Side-chain substitutions in a minibinder against a GNAT-family toxin

The target is the GNAT-family toxin of a toxin-antitoxin system from the Rhizobium/Agrobacterium group, or possibly one domain of it.

Target sequence: MVAAFSSQRCLLCSPQERDLAQLVALRTDPHVRRYLGGPVSTEQSEARATLVISESGSHAVWAVHLKAVAPNCIGLVHIGPHHDEPDPELSYEFSPTVWGKGIAMEALQAVLTHAFDSLGHTRLVSETQAANLASRRLLERLGMKSEKTLERFGAEQVIYAIHRQPAG

Starting minibinder: MLRRLARRARRVLRRRRIRGARLRYPGRRPDGTYFFLFADPDDIFVLIFRGDTGKLDRFRQFAMYRF

Predicted complex (target, then binder):
Amino acid sequence: MVAAFSSQRCLLCSPQERDLAQLVALRTDPHVRRYLGGPVSTEQSEARATLVISESGSHAVWAVHLKAVAPNCIGLVHIGPHHDEPDPELSYEFSPTVWGKGIAMEALQAVLTHAFDSLGHTRLVSETQAANLASRRLLERLGMKSEKTLERFGAEQVIYAIHRQPAG
Amino acid sequence: MLRRLARRARRVLRRRRIRGARLRYPGRRPDGTYFFLFADPDDIFVLIFRGDTGKLDRFRQFAMYRF
Repeated sequence: MVAAFSSQRCLLCSPQERDLAQLVALRTDPHVRRYLGGPVSTEQSEARATLVISESGSHAVWAVHLKAVAPNCIGLVHIGPHHDEPDPELSYEFSPTVWGKGIAMEALQAVLTHAFDSLGHTRLVSETQAANLASRRLLERLGMKSEKTLERFGAEQVIYAIHRQPAG
Repeated sequence: MLRRLARRARRVLRRRRIRGARLRYPGRRPDGTYFFLFADPDDIFVLIFRGDTGKLDRFRQFAMYRF
């Protein structure tokens, strides 16, 4: 079980069986999946969520819960190998019910701090479609900077990166 | 029952010439079915058995990643 940590409004903890329905809902939602290849079937989403739950103790993956309403999983955040391998990639999905409220920004800032301070990362990347303006604004507000573009999955992608800030 | 059905699930995979997939989740769902997830680096395999008969009800294969 990966240690839990929190932000002002969120608890970030290992995904568990009780999160299954909300995790399934994230990937079947066409708005959540608009720039991620579209919604997946309920059967595929259940399979992927089950795998995430079964492996959560050995991977850097967190269910994001609102503290005020528990249990209420409203997002999933993962740090893992990037498609091209050299750098760890930050990936995330958040429920539309929390969009526009600063929740994703707050949760991802907590994940970045945890990654640098507790997991020992020095650099993280995130890949998003160039057309996904909301995600690009979020990554830029988190302090990530675009480094390159490339074609992948039939669409232009932007690679963002952030480095740990040295003390001094 | 889980152990017996897990052995049967592995046999189903062998008959379909699926090798190298490891069992990741064996479990009974609240609806009474038995749900088995196997995976290799490329694919996820789901086998669901009826709780009342133990017969295979559903087999699904999904790519591990989407484009």

All structures and changes in binding described here are computational predictions, not measurements.

The first design combines L37N and R58Y. The binder's Leu37 rests against the target's Ala47, Thr50 and Leu51, while its Arg58 forms a salt bridge with the target's Glu43. The modelled interface deteriorates sharply, and the starting sequence remains the running best. No reliable bound arrangement emerges. A polar amide on a largely nonpolar patch and the loss of a charge pair could each be responsible.

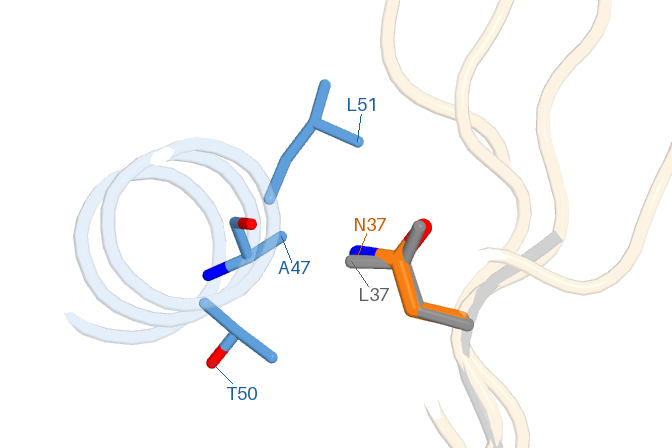
L37N overlaid on the earlier pose near target Ala47, Thr50 and Leu51, with the old side chain gray, the new one orange and target residues blue. Each close-up shows one of several predicted models, with close polar atoms joined by dashes; the text goes by what most predictions agree on, which may be fewer bonds.

The next design pairs L37Y with F62E, replacing the same leucine and a phenylalanine that lies against the target's Glu43, Gln44 and Ala47. Again the modelled interface deteriorates severely, and neither substitution is kept. The binder cannot be placed with confidence. Tyrosine may be too bulky for the leucine's site, and glutamate would bring negative charge close to the target's Glu43.

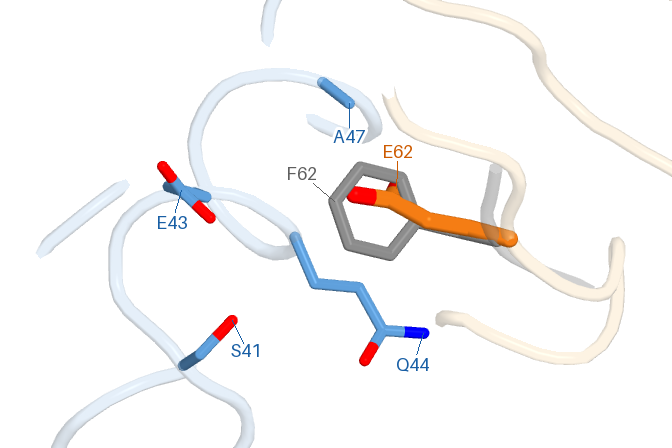
F62E overlaid on the earlier pose, with target Ser41, Glu43, Gln44 and Ala47.

G27R, F35Y and Y65R come together. Binder Gly27 has no lasting contact, Phe35 touches target Glu46 and Thr50, and Tyr65 grazes target Arg48. The modelled interface improves, making this the running best. Binder Arg27 forms a salt bridge with target Glu17, while binder Arg29 loses its bonds to Glu17 and Thr50. Tyr35 still touches Thr50. Arg65 makes a backbone hydrogen bond with Arg48, despite the like charges of target Arg33 and Arg48 nearby. Adding a long cation beside an acid plausibly helps, but the three effects cannot be separated.

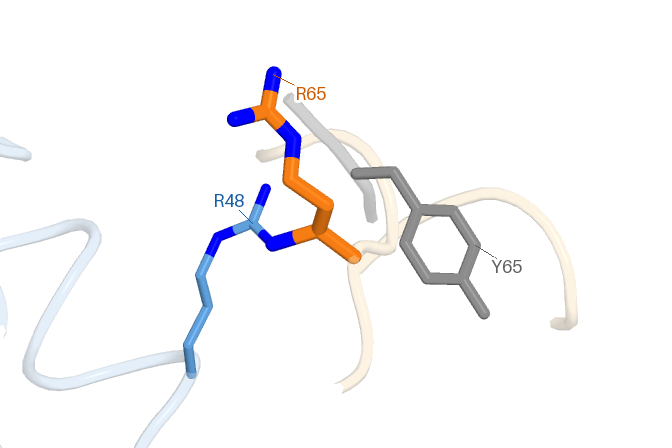
Y65R beside target Arg48.

F67Y adds a hydroxyl to the binder's terminal residue, which here touches the target's Arg27, Leu76 and His78. The modelled interface is essentially unchanged, so Phe67 stays. The tyrosine only brushes target Phe153, suggesting that the earlier contacts contribute little.

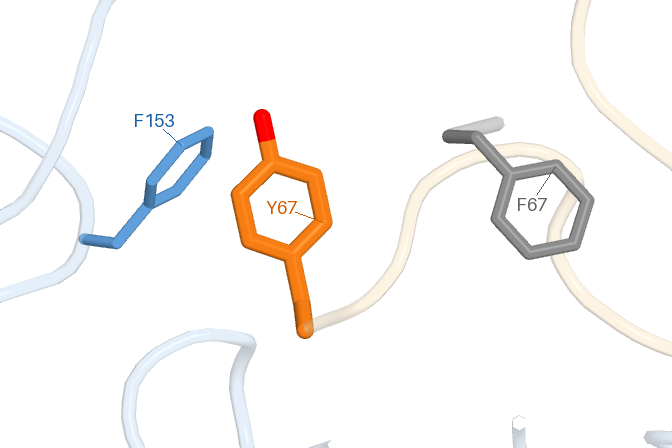
F67Y near target Phe153, with the old binder overlaid on the new pose.

Y35F and F62E alter two binder rings, Tyr35 on target Thr50 and Phe62 on target Glu43, Gln44 and Ala47. The modelled interface deteriorates, and both are discarded. Phe35 contacts Glu46, Ala47 and Thr50, but Glu62 scarcely reaches Gln44 and Arg48, and binder Arg27 loses its salt bridge. Exchanging a well-seated ring for an acid on this acidic helix is a likely cost, though the missing hydroxyl may also matter.

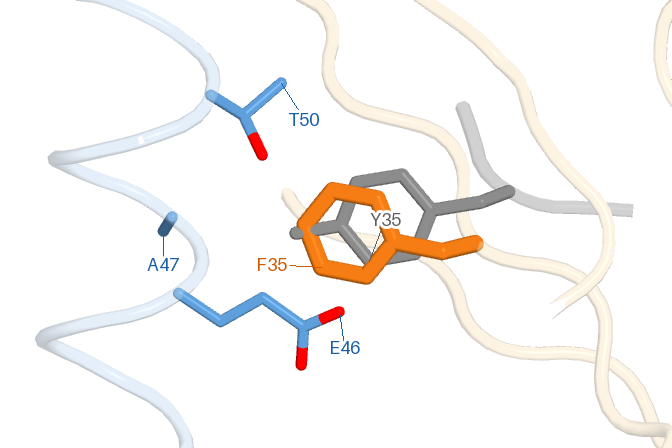
Y35F with target Glu46, Ala47 and Thr50.

A63P replaces a binder strand residue whose backbone hydrogen-bonds to target Arg48. With this substitution the modelled interface improves, and Pro63 enters the running best. The proline has no persistent contact of its own. Binder Arg27, however, trades target Glu17 for a salt bridge with Glu46 and a hydrogen bond to Thr50, and binder Tyr25 reaches target Ile53. Proline restricts the backbone, so the benefit may be indirect.

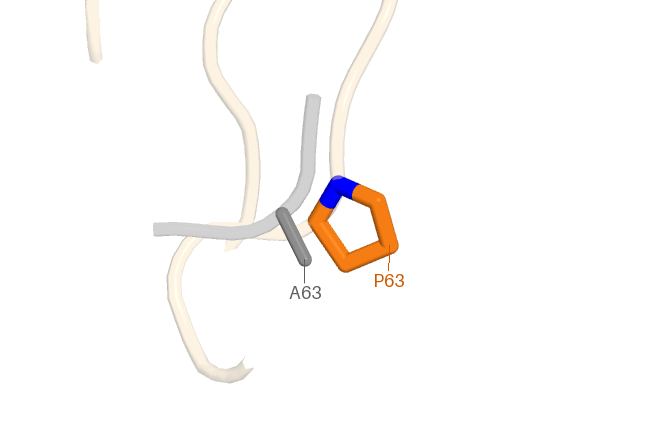
A63P, with no target residue close enough to be drawn.

Y35I replaces a binder tyrosine that now lies against target Glu46 and Thr50 and hydrogen-bonds to the backbone of Ala47. The result is a large deterioration of the modelled interface, and Tyr35 is retained. Isoleucine makes no consistent contact, binder Arg27 loses Glu46, and binder Tyr25 loses its packing against Glu17 and Ile53. A short, branched side chain apparently cannot span a gap that both phenylalanine and tyrosine cross.

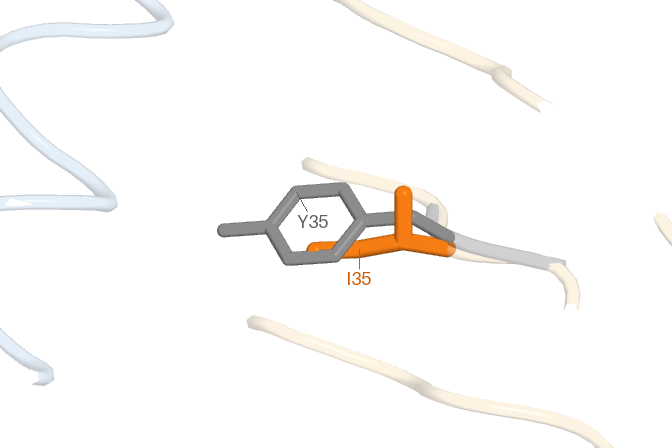
Y35I, with the old binder overlaid on the new pose and no target residue in drawing range.

P41D and R66E change two binder loop residues, neither in regular contact with the target. The modelled interface improves, and both are carried forward. Asp41 stays clear of the target, while Glu66 hydrogen-bonds to target Gln44. That bond may help, as may a less positive tail near the target's arginines, but a contribution from Asp41 cannot be excluded.

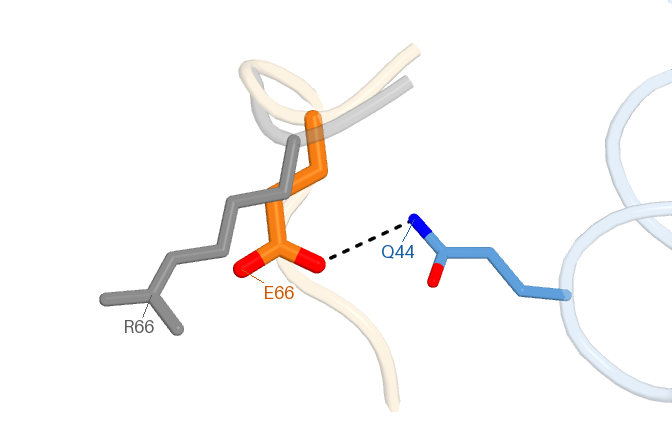
R66E with target Gln44.

F67K puts a charge on the terminal residue, which in the running best lies along target Gln44, Ala47, Arg48 and Leu51. The modelled interface holds level, and the substitution is not adopted. Lys67 moves to target Phe153, binder Glu66 pairs with the target's Arg27, and binder Pro63 and Met64 make backbone hydrogen bonds with Arg48. The tail seems to have alternative placements of similar value.

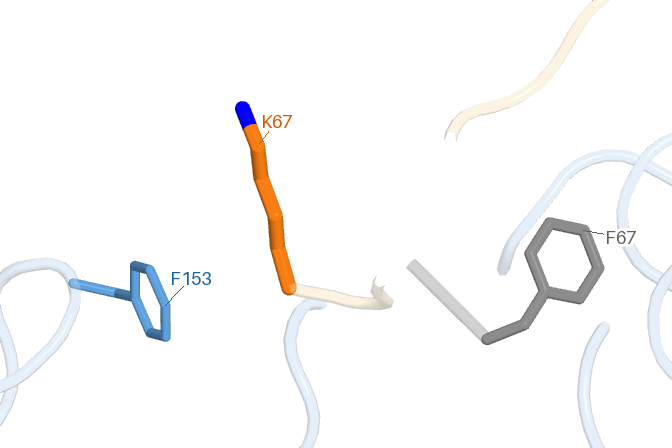
F67K near target Phe153, with the old binder overlaid on the new pose.

M64Q is combined with F67Y. Binder Met64 touches target Leu51, beside the surface covered by Phe67. Here the modelled interface deteriorates, leaving the running best as it was. Gln64 makes a backbone hydrogen bond with target Arg48, Tyr67 shifts to target Phe153, and binder Arg27 and Tyr35 each lose a hydrogen bond. Both altered residues leave Leu51, which may explain the loss.

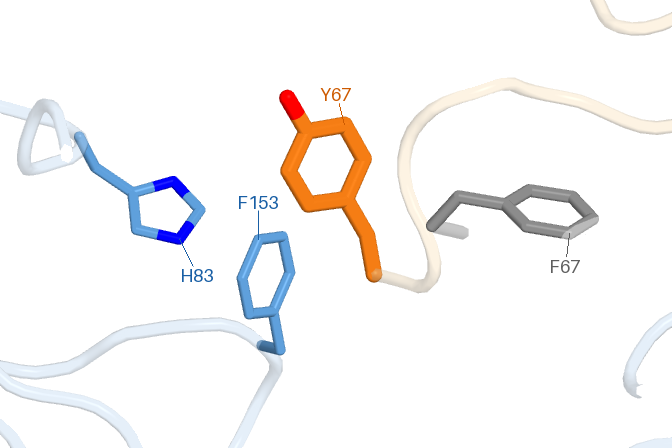
F67Y near target His83 and Phe153, with the old binder overlaid on the new pose.

M64Q then appears alone, replacing the methionine on target Leu51. The modelled interface deteriorates with this single substitution too, so Met64 stays. Glutamine again makes the backbone bond to Arg48 and gives up Leu51. The two side chains are similar in length, so methionine's nonpolar character is probably what suits the leucine.

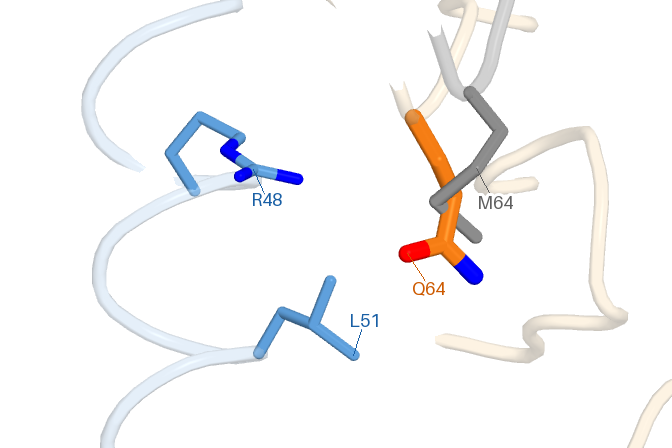
M64Q with target Arg48 and Leu51.

Another design joins M64Q to R24K, whose original arginine lies against target Leu51 and Ser54. The modelled interface deteriorates, and the pair is dropped. Lys24 keeps Ser54 and forms a salt bridge with target Glu55, while Gln64 hardly meets Leu51. The glutamine's known cost could account for the outcome without any harm from lysine.

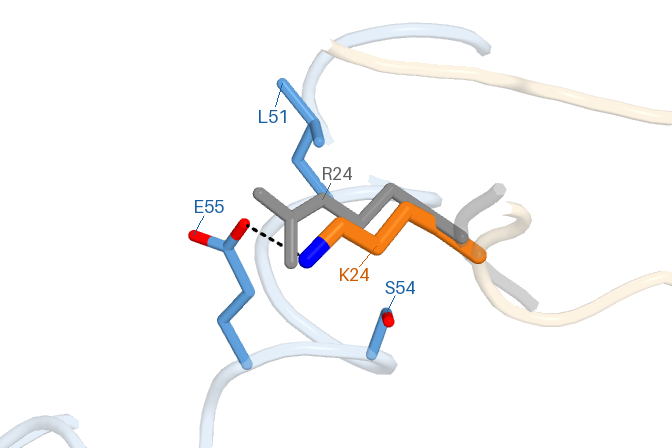
R24K with target Leu51, Ser54 and Glu55.

R24K next accompanies Y25A. Binder Arg24 touches target Leu51 and Ser54, and Tyr25 hydrogen-bonds to target Glu17 while covering Thr50, Ile53 and Ser54. The modelled interface shows no real change, and the running best stands. Lys24 again pairs with Glu55, Ala25 touches only Ser54, and binder Arg27 settles against Glu17. The tyrosine appears dispensable despite its broad reach, although these new contacts may offset its loss.

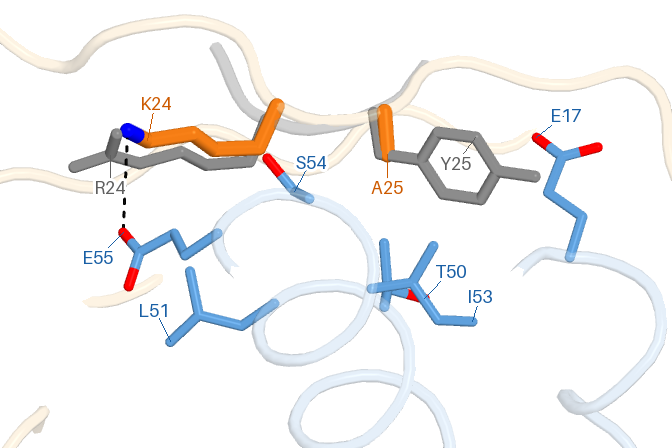
R24K and Y25A with target Glu17, Thr50, Leu51, Ile53, Ser54 and Glu55.

F67Y returns by itself, now replacing a ring that lies on target Gln44, Ala47, Arg48 and Leu51. The modelled interface neither improves nor deteriorates appreciably, and Phe67 remains. Tyr67 moves to target Phe153, and the tail makes the same new bonds as it does with lysine. This supports M64Q as the source of the loss when the two are combined.

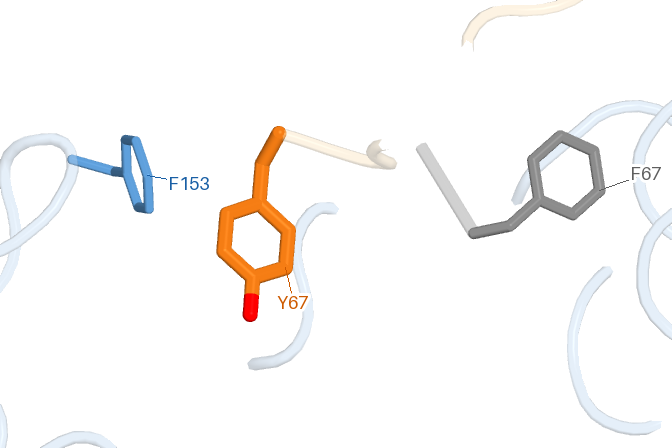
F67Y beside target Phe153, with the old binder overlaid on the new pose.

R27Q, D57R and E66R redistribute the binder's charges. Its Arg27 bonds to target Glu46 and Thr50, Asp57 has no stable contact, and Glu66 bonds to target Gln44. The modelled interface deteriorates greatly, and all three are rejected. The binder shifts: Gln27 only skims target Glu17, neither new arginine finds a partner, and Tyr35 loses Glu46 and Ala47. Binder Arg65 ends up near target Arg33 and Arg48. Lost polar anchors and charge repulsion probably both contribute.

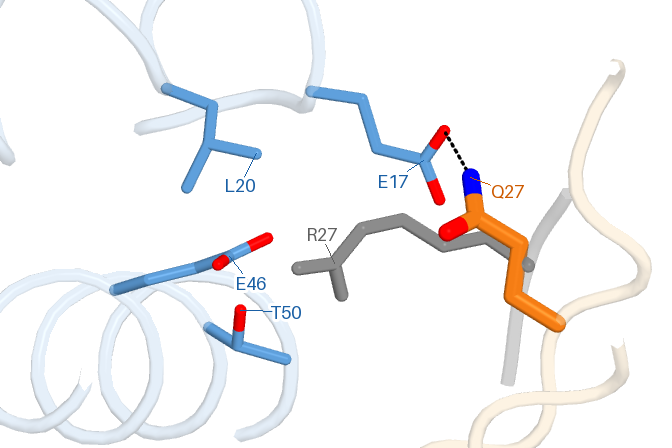
R27Q with target Glu17, Leu20, Glu46 and Thr50.

L2M and Y25L change a binder helix residue with no sustained contact and the loop tyrosine spanning target Glu17, Thr50, Ile53 and Ser54. The modelled interface improves, and this design becomes the running best. Met2 stays out of the interface, Leu25 sits against Thr50 and Ile53, and binder Arg27 gains contact with Glu17. Leucine may keep nonpolar packing that alanine lacks while leaving more room than tyrosine, though its effect is not isolated from L2M.

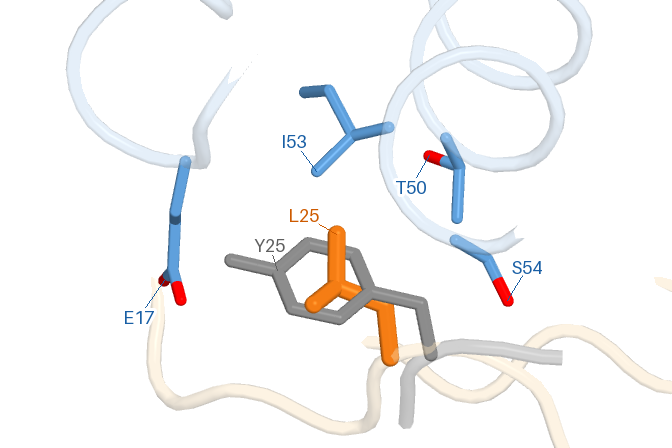
Y25L with target Glu17, Thr50, Ile53 and Ser54.

R24K, M64Q and F67Y are applied together. Binder Arg24 now touches target Ser54 and pairs with Glu55, Met64 covers Leu51, and Phe67 lies on Gln44, Ala47 and Arg48. The modelled interface deteriorates, and none is kept. Lys24 retains Glu55, Gln64 hydrogen-bonds to Arg48, Tyr67 reaches target His83 and Phe153, and binder Glu66 pairs with the target's Arg27 and Arg33. These polar gains seemingly fail to repay the loss of methionine on Leu51.

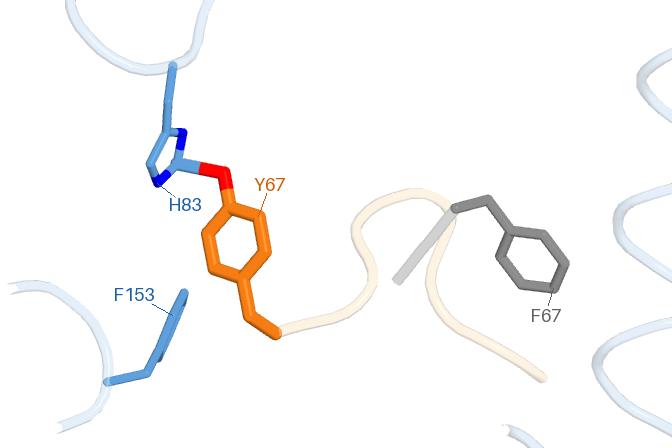
F67Y with target His83 and Phe153, the old binder overlaid on the new pose.

The best design overall carries L2M, Y25L, G27R, F35Y, P41D, A63P, Y65R and R66E. Its modelled interface is confidently placed and greatly improved over the start.

Final sequence: MMRRLARRARRVLRRRRIRGARLRLPRRRPDGTYYFLFADDDDIFVLIFRGDTGKLDRFRQFPMREF

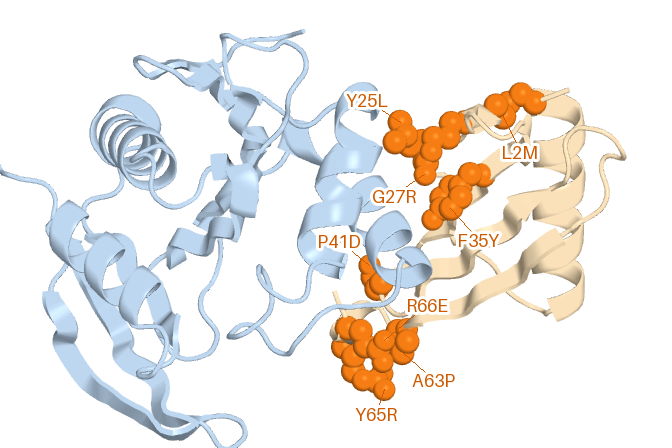
The final complex, with the target pale blue, the binder pale orange and side chains that differ from the start as orange spheres.

The predictions favor a binder that covers the target helix from Glu43 to Glu55 with nonpolar side chains and meets its acids with positive ones. Binder Leu37, Ile44 and Met64 gather on target Leu51, Phe62 covers Ala47, and Leu25 fits against Thr50 and Ile53. Position 35 needs an aromatic ring's reach, with tyrosine adding a backbone hydrogen bond. Around these, binder Arg27 and Arg29 pair with target Glu46, Arg58 and Arg60 with Glu43, and Arg24 with Glu55, where lysine also seems tolerated. Proline is favored at binder position 63, Glu66 accompanies a gain, and position 67 accepts phenylalanine, tyrosine or lysine.

The clearest things to avoid are isoleucine at binder position 35 and glutamine at 64. Combined substitutions also argue against asparagine or tyrosine at 37, an acid at 62, and removing Arg27 while adding positive charge elsewhere. On this target, extra polar bonds are not predicted to make up for lost nonpolar packing on Leu51.